# Side-chain replacements in an antibody Fv against a DsrE family protein

The target is a DsrE family protein from Actinomycetota, possibly a single domain of it. Its site combines helices, strands and loops. All structures and outcomes here are computed predictions, and none comes from an assay.

Target: MKILYLGITGASDPTRASIPLHVAANGSVEAGQECAVVLAGDATELVSRETAERVEGVGVPPAKELFQKLLDHQVPVYV

Starting Fv: VH: QVQLVQSGAEVKKPGASVKVSCKASGYTAISSSVSWVRQAPGQGIEWMGWIYDFLDTANYAQKVQGRVTMTTDRSTSTAYMDLRSLRSDDTAVYYCARDPTIPSLGNPHLPYKLVWGQGTTVTVSS VL: DVVMTQSPLSLPVTLGQPASISCRSSQSPVHSNGNTFRNWFQQRPGQSPRRLIYKLSNRASGVPDRFSGSGSGTDFTLKISRVEAEDVGFYYCMQRQPSSITFGGGTKVEIK

Backbone model:
Amino acid sequence: MKILYLGITGASDPTRASIPLHVAANGSVEAGQECAVVLAGDATELVSRETAERVEGVGVPPAKELFQKLLDHQVPVYV
Amino acid sequence: QVQLVQSGAEVKKPGASVKVSCKASGYTAISSSVSWVRQAPGQGIEWMGWIYDFLDTANYAQKVQGRVTMTTDRSTSTAYMDLRSLRSDDTAVYYCARDPTIPSLGNPHLPYKLVWGQGTTVTVSS
Amino acid sequence: DVVMTQSPLSLPVTLGQPASISCRSSQSPVHSNGNTFRNWFQQRPGQSPRRLIYKLSNRASGVPDRFSGSGSGTDFTLKISRVEAEDVGFYYCMQRQPSSITFGGGTKVEIK
Repeated sequence: MKILYLGITGASDPTRASIPLHVAANGSVEAGQECAVVLAGDATELVSRETAERVEGVGVPPAKELFQKLLDHQVPVYV
Repeated sequence: QVQLVQSGAEVKKPGASVKVSCKASGYTAISSSVSWVRQAPGQGIEWMGWIYDFLDTANYAQKVQGRVTMTTDRSTSTAYMDLRSLRSDDTAVYYCARDPTIPSLGNPHLPYKLVWGQGTTVTVSS
Repeated sequence: DVVMTQSPLSLPVTLGQPASISCRSSQSPVHSNGNTFRNWFQQRPGQSPRRLIYKLSNRASGVPDRFSGSGSGTDFTLKISRVEAEDVGFYYCMQRQPSSITFGGGTKVEIK
């Protein structure tokens, strides 16, 4: 079974922006669950070096770290 | 068609540094994640690292960790591998490659093949 | 660090005969998708390497069907069903881990 995560929140709410990335990277990947992430709406701004470096939510890892883990484990990220 | 063109051969002394460039032409400039390998004379292939263009972050081989830095310049579609504190056993042909098994962000899944640069000979001798 | 042990180091073969090259990794894949991380490369003399097999058993585009890959656990194998003169060269196994790549030491295939 494959899981598709949808992110729609941008950098204005760093915690909400990070949640889909976090559950994919630290939930599905860690459980051996195949998944993908779609970034739409305001979340598309997260796909820039400048934005990814500055986004860090409360109680979740920094977005840059989450993106790297997704890439390392070959989780597709669609924009 | 995608091409990777590397900088020219280098002769260095032990203790020096070398920075090899790898320029992409064609459609790949936006989504280039780049892997670097080397092959010493008469030896097999040794992986050195790969860099994710999007995040400017890299994974390095343990053997060269601390001596290598990989970077990209999106404005020129060029990747760089900087190897410091050179030793004679760093003598090799260095290759960059765009490997479809190394993902990138922000691009649709475009079909492409594994593409290698032409190689850059680095000779380290006293 | 993952260690890849590739055998044999030298493989002289007769034209038209089968050849088999094996590779053993020091780490088994952790997830059921471990097969997605195993590849075989060919390097003809004076040329850059090319991918023959990806995801353990899938032939890359343009690779003849005489090449096949298989394996399980820590072991995987490249087979050439009928060696042709153009198959001379070096063969390398490769395994990708999430943050690293390891190549085997190589096998020289030559016609005896």

Binder residues carry H: (heavy chain) or L: (light chain), and target residues have no prefix. Numbering runs sequentially along each chain. At the start, CDR-H2 lies against V47–A52 and the helical stretch K64–D72, while the light chain meets D72–Q74. Each trial is compared with the working design, the best so far.

## Trial 1: H:S104P/L:P98A

H:S104P/L:P98A scores far below the starting design. H:S104 in CDR-H3 has no stable contact, whereas L:P98 in CDR-L3 rests against D72 and H73. The variant cannot be placed reliably on the target, and neither replacement can be singled out.

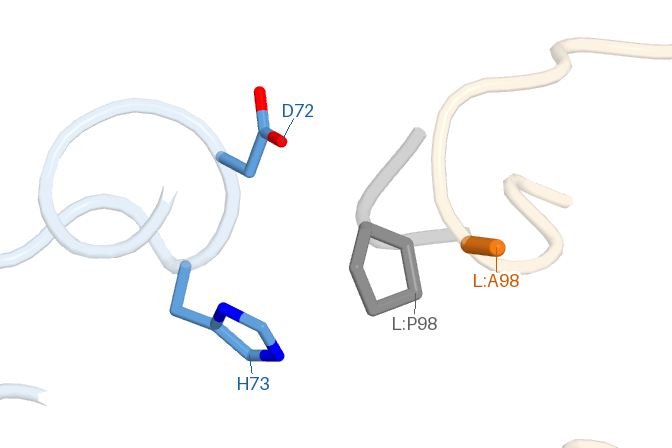
L:P98A beside D72 and H73, with the old side chain gray, the new one orange and target residues blue. These views use one predicted model apiece and draw its polar contacts as dashes; some don't hold up in repeat predictions, and the text doesn't count them.

## Trial 2: H:D56G

H:D56G is predicted to boost binding and becomes the working design. The CDR-H2 aspartate leans on R49, which glycine only grazes. New hydrogen bonds join H:T57 to Q68 and L:S32 to the G32 backbone. Glycine's flexibility may let the loop settle better, outweighing the loss of an acid near arginine.

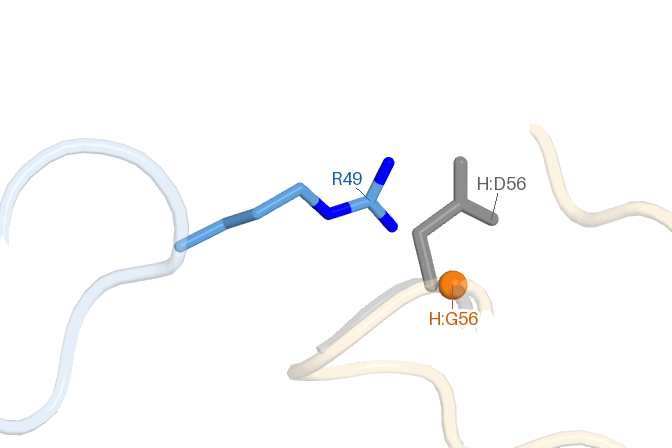
H:D56G beside R49.

## Trial 3: L:F37H

L:F37H scores about level with the working design and is not kept. In CDR-L1, histidine preserves phenylalanine's contact with Q74 and adds a hydrogen bond to it. The bond from L:S32 to G32 disappears, perhaps cancelling the gain.

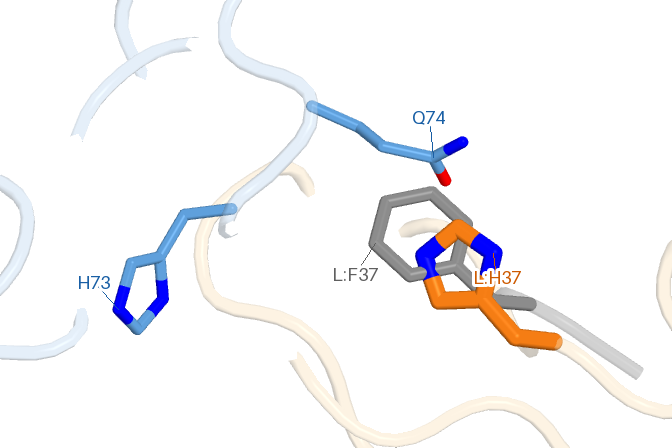
L:F37H beside H73 and Q74.

## Trial 4: H:L55W/L:F37Y

H:L55W/L:F37Y is computed to be strongly unfavorable. The CDR-H2 leucine nestles against F67, Q68 and L71, and L:F37 meets Q74. With both enlarged, no dependable complex emerges. Crowding is plausible, but could arise at either position.

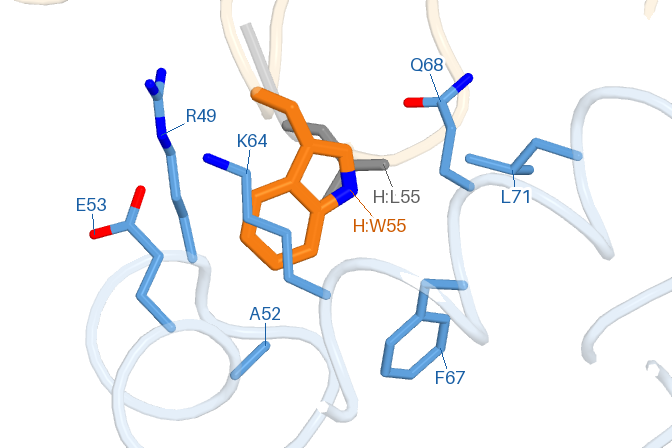
H:L55W among R49, K64, F67, Q68 and L71.

## Trial 5: H:N107Y

H:N107Y scores below the working design. Neither side chain at this CDR-H3 position holds a steady contact. Elsewhere, H:F54 leaves A52, and L:S32 and L:R96 lose hydrogen bonds to the backbones of G32 and L71, suggesting an indirect shift in how the Fv sits.

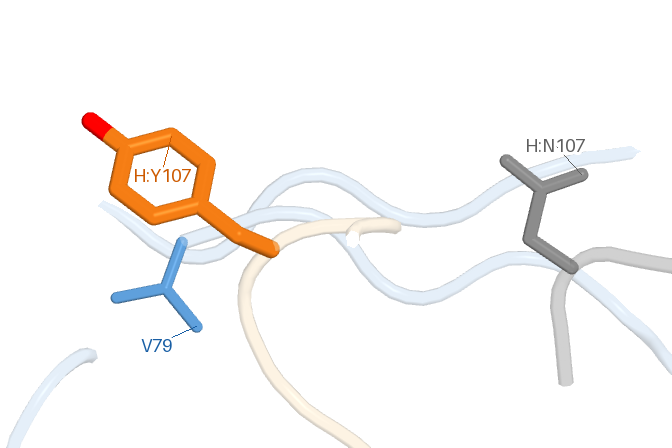
H:N107Y near V79, with the old binder laid onto the new pose.

## Trial 6: H:L55F

H:L55F is predicted to diminish binding sharply. Leucine's fit against F67, Q68 and L71 gives way to an uncertain placement of the binder. Both side chains are hydrophobic, so this patch probably selects for shape, and a rigid ring suits it poorly.

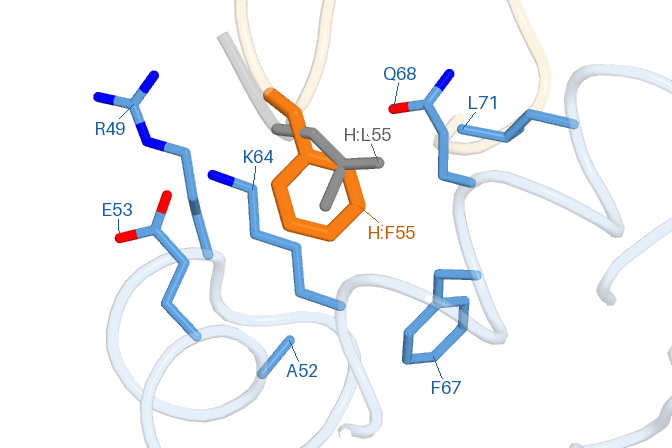
H:L55F among R49, K64, F67, Q68 and L71.

## Trial 7: H:D53W/H:L55T

H:D53W/H:L55T scores far below the working design. H:D53 in CDR-H2 makes a backbone hydrogen bond to R49, and the variant yields no trustworthy complex. Tryptophan could distort the loop, or the short, polar threonine could underfill leucine's place.

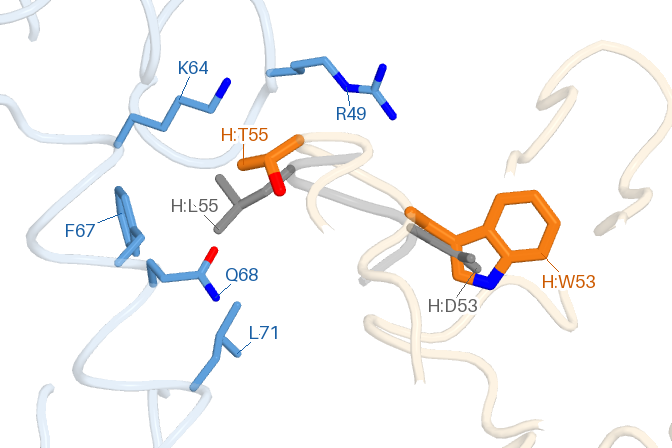
H:D53W/H:L55T near R49, F67 and L71, with the variant laid onto the earlier pose.

## Trial 8: L:R96S

L:R96S is computed to be highly unfavorable. The CDR-L3 arginine hydrogen-bonds to the backbones of L71 and D72 and lies along Q74. With serine, the binding mode becomes uncertain. Arginine's long reach and multiple donors probably suit these carbonyls near the helix end.

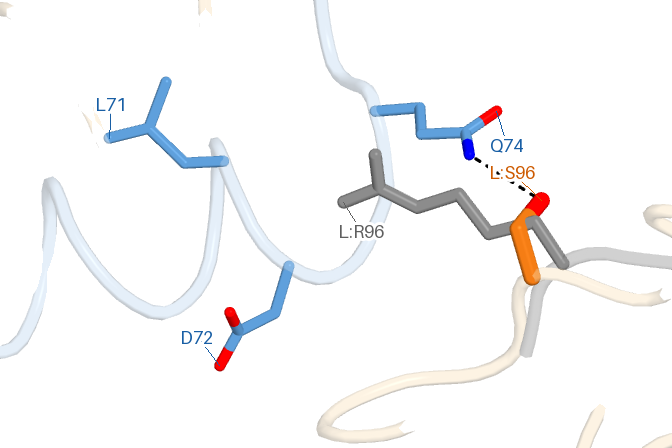
L:R96S beside L71, D72 and Q74.

## Trial 9: H:S33T/H:S104P

H:S33T/H:S104P scores above the working design and replaces it. H:33 in CDR-H1 makes no stable contact either way, while H:104 goes from brushing Y78 to brushing Y78 and V79. H:T101 gains L71, H:T72 hydrogen-bonds to R49, and H:L55 trades L71 for K64, although H:F54 loses a backbone bond to R49.

The benefit looks indirect and cannot be assigned to either replacement. It does show that H:P104, also present in trial 1, is tolerated in this setting.

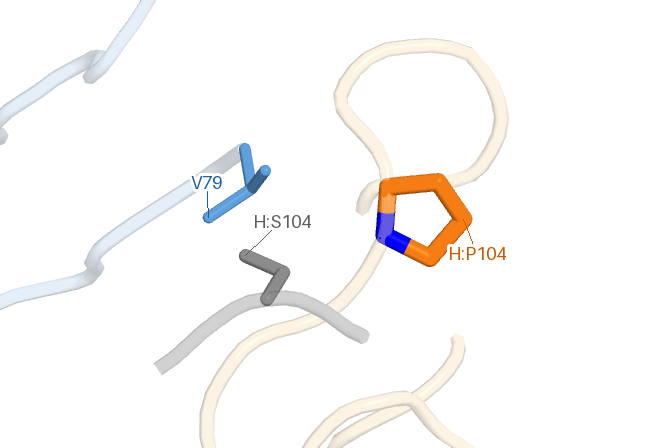
H:S104P near V79, with the old binder laid onto the new pose.

## Trial 10: L:F37Y

Predicted binding diminishes greatly with L:F37Y. Tyrosine only skims Q74, where phenylalanine sits snugly. H:L55 regains L71, but H:Y52 loses its bond to the L71 backbone, H:T101 leaves L71 and H:I102 leaves V47. In this background, the added hydroxyl may displace the Fv.

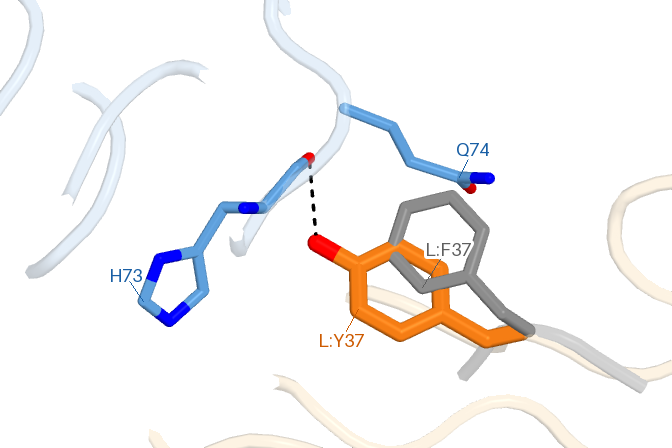
L:F37Y beside H73 and Q74, with the old binder laid onto the new pose.

## Trial 11: H:L55E/H:P104L

H:L55E/H:P104L scores far below the working design. Leucine's contacts with K64, F67 and Q68 and proline's light touch on Y78 and V79 give way to an unresolved complex. A charge beside F67 could be costly despite nearby K64, but losing proline's rigidity may also matter.

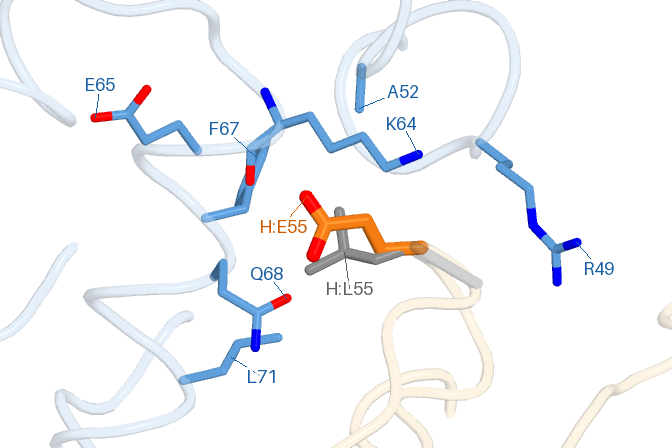
H:L55E near R49, K64, F67 and Q68, with the variant laid onto the earlier pose.

## Trial 12: H:F54V

H:F54V is predicted to diminish binding severely. This CDR-H2 phenylalanine covers V47, S48 and F67 while its backbone bonds to that of R49. The valine variant finds no reliable placement, probably because its small side chain cannot span the patch.

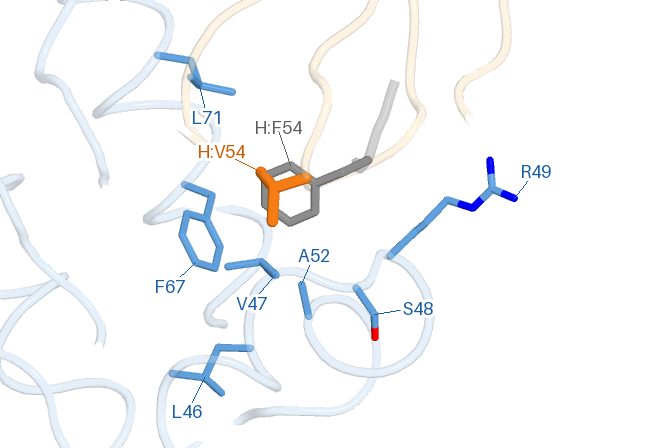
H:F54V among V47, S48, R49, A52 and F67.

## Trial 13: H:P103V/L:F37Y

H:P103V/L:F37Y is computed to be favorable and becomes the working design. In CDR-H3, valine keeps proline's Y78 contact and backbone bond with V79, and adds a backbone bond with V77. L:Y37 only brushes H73 and Q74. H:F54 and H:L55 gain backbone bonds to R49, while the bonds from H:Y52 to L71 and H:N59 to D72 disappear.

Since L:F37Y alone is unfavorable on the same background, H:P103V appears to drive the gain. Valine supplies the backbone NH that proline lacks, likely improving pairing with the target strand.

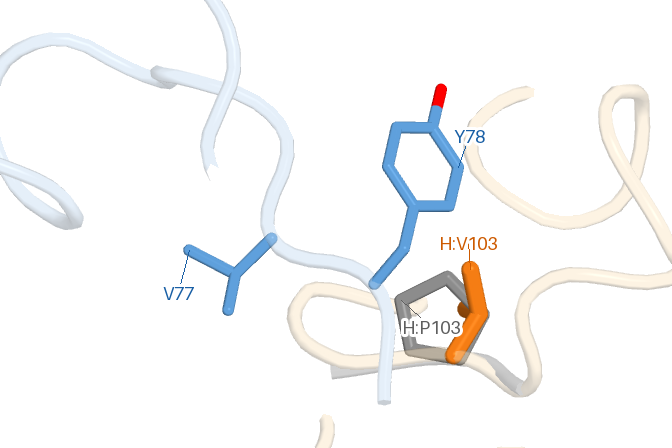
H:P103V beside V77 and Y78.

## Trial 14: H:F54W/L:N33G

H:F54W/L:N33G scores below the working design. Tryptophan covers phenylalanine's patch plus R49 and hydrogen-bonds to the V47 backbone. In CDR-L1, glycine swaps asparagine's faint contacts with G32–E34 for a backbone bond with G32. However, H:53 and H:54 both lose backbone bonds to R49, which may outweigh these additions. The replacements' separate effects are unknown.

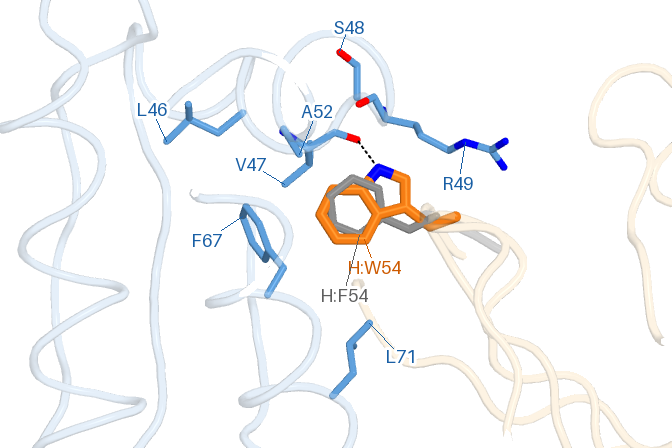
H:F54W among V47, S48, R49, A52 and F67.

## Trial 15: H:V103T/L:P98V

H:V103T/L:P98V is computed to be very unfavorable. Threonine loses valine's backbone bonds with V77 and V79 and scarcely reaches Y78, while L:98 moves from H73 to D72. Threonine also has a backbone NH, so pairing may additionally need a nonpolar side chain, unless L:P98V causes the disruption.

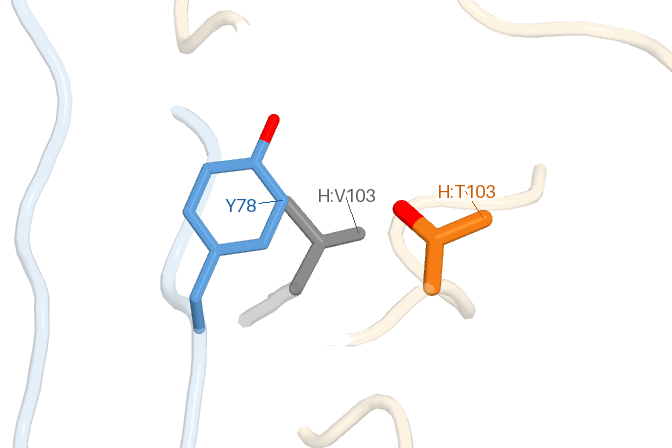
H:V103T beside Y78, with the old binder laid onto the new pose.

## Trial 16: H:L105Y

H:L105Y leaves predicted binding essentially unchanged, and leucine stays. Both CDR-H3 residues lie against Y78 and bond to V79 through the backbone. An added backbone bond between H:T101 and V77 brings no clear benefit. The position appears to accept either bulky side chain.

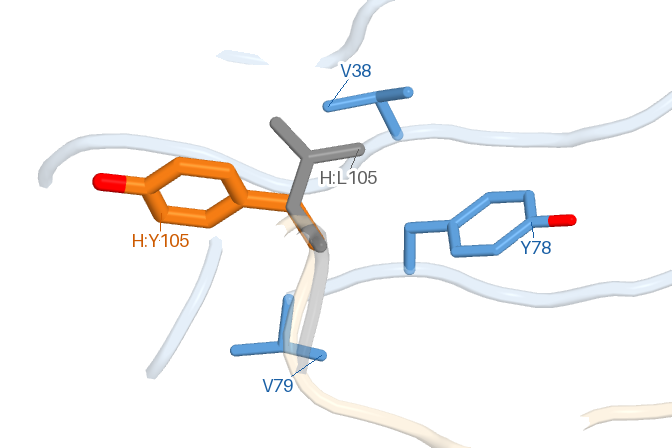
H:L105Y beside V38, Y78 and V79.

## Trial 17: H:P111L

H:P111L is predicted to boost binding and is carried forward. Proline at this CDR-H3 position has no lasting contact, whereas leucine reaches P76, and H:P108 now meets Y78. The longer nonpolar side chain probably extends hydrophobic coverage beside the strand.

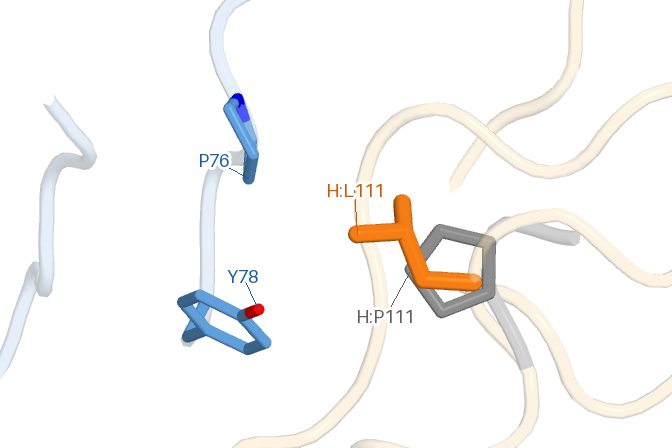
H:P111L beside P76 and Y78.

## Trial 18: L:R96F

L:R96F scores far below the working design. Phenylalanine keeps the Q74 contact but cannot make arginine's hydrogen bonds to the L71 and D72 backbones. L:N33 gains a bond to the H73 backbone, yet H:L105 leaves V38 and Y78, and L:P98 leaves H73. Together with the serine result, this suggests that bulk cannot substitute for arginine's donors.

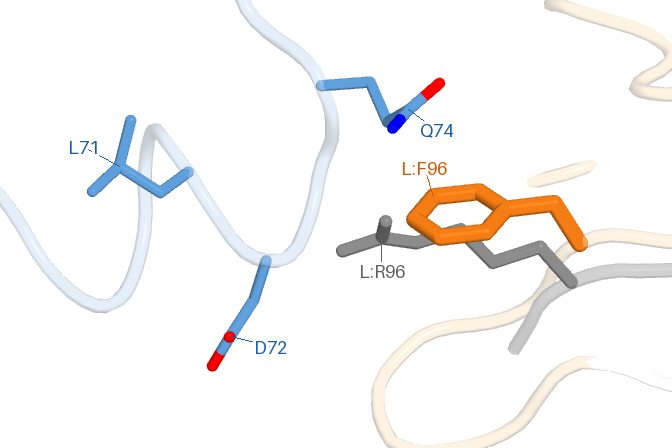
L:R96F beside L71, D72 and Q74.

## The resulting design

The best design overall comes from trial 17 and carries H:S33T/H:D56G/H:P103V/H:S104P/H:P111L/L:F37Y. It scores far above the start, with a confidently predicted interface.

Final Fv: VH: QVQLVQSGAEVKKPGASVKVSCKASGYTAISSTVSWVRQAPGQGIEWMGWIYDFLGTANYAQKVQGRVTMTTDRSTSTAYMDLRSLRSDDTAVYYCARDPTIVPLGNPHLLYKLVWGQGTTVTVSS VL: DVVMTQSPLSLPVTLGQPASISCRSSQSPVHSNGNTYRNWFQQRPGQSPRRLIYKLSNRASGVPDRFSGSGSGTDFTLKISRVEAEDVGFYYCMQRQPSSITFGGGTKVEIK

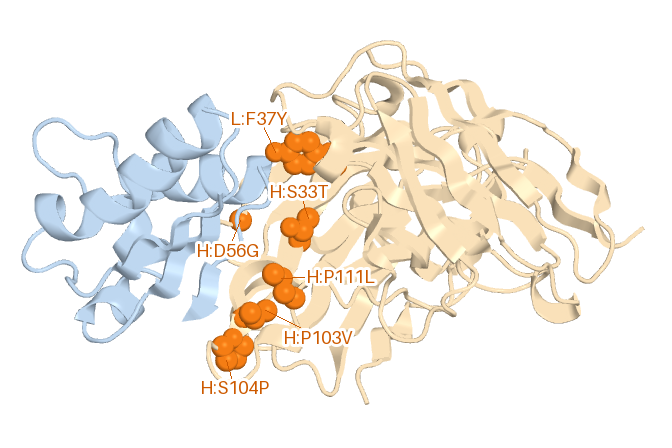
The final complex, with the target pale blue, the binder pale orange and side chains that differ from the start as orange spheres.

## What the target wants from a binder

In CDR-H2, the predictions favor phenylalanine at H:54 over V47, S48, A52 and F67, leucine at H:55 against F67, Q68 and L71, and glycine at H:56. This loop's backbone bonds to R49, while H:Y52 and H:T57, never varied, hydrogen-bond to D72 and Q68.

In CDR-H3, they favor backbone pairing with V77 and V79, supported by nonpolar cover for Y78 and P76: valine at H:103, leucine or tyrosine at H:105, and leucine at H:111. In the light chain, they favor arginine at L:96 for the L71 and D72 backbones, with L:P98 retained against H73.

The predictions argue against shrinking H:54 to valine, placing phenylalanine at H:55 or tyrosine at H:107, and removing the donors of L:R96. Tyrosine at L:37 is supported only alongside H:V103. An added hydrogen bond is no guarantee of better predicted binding, particularly when existing backbone bonds are lost with it.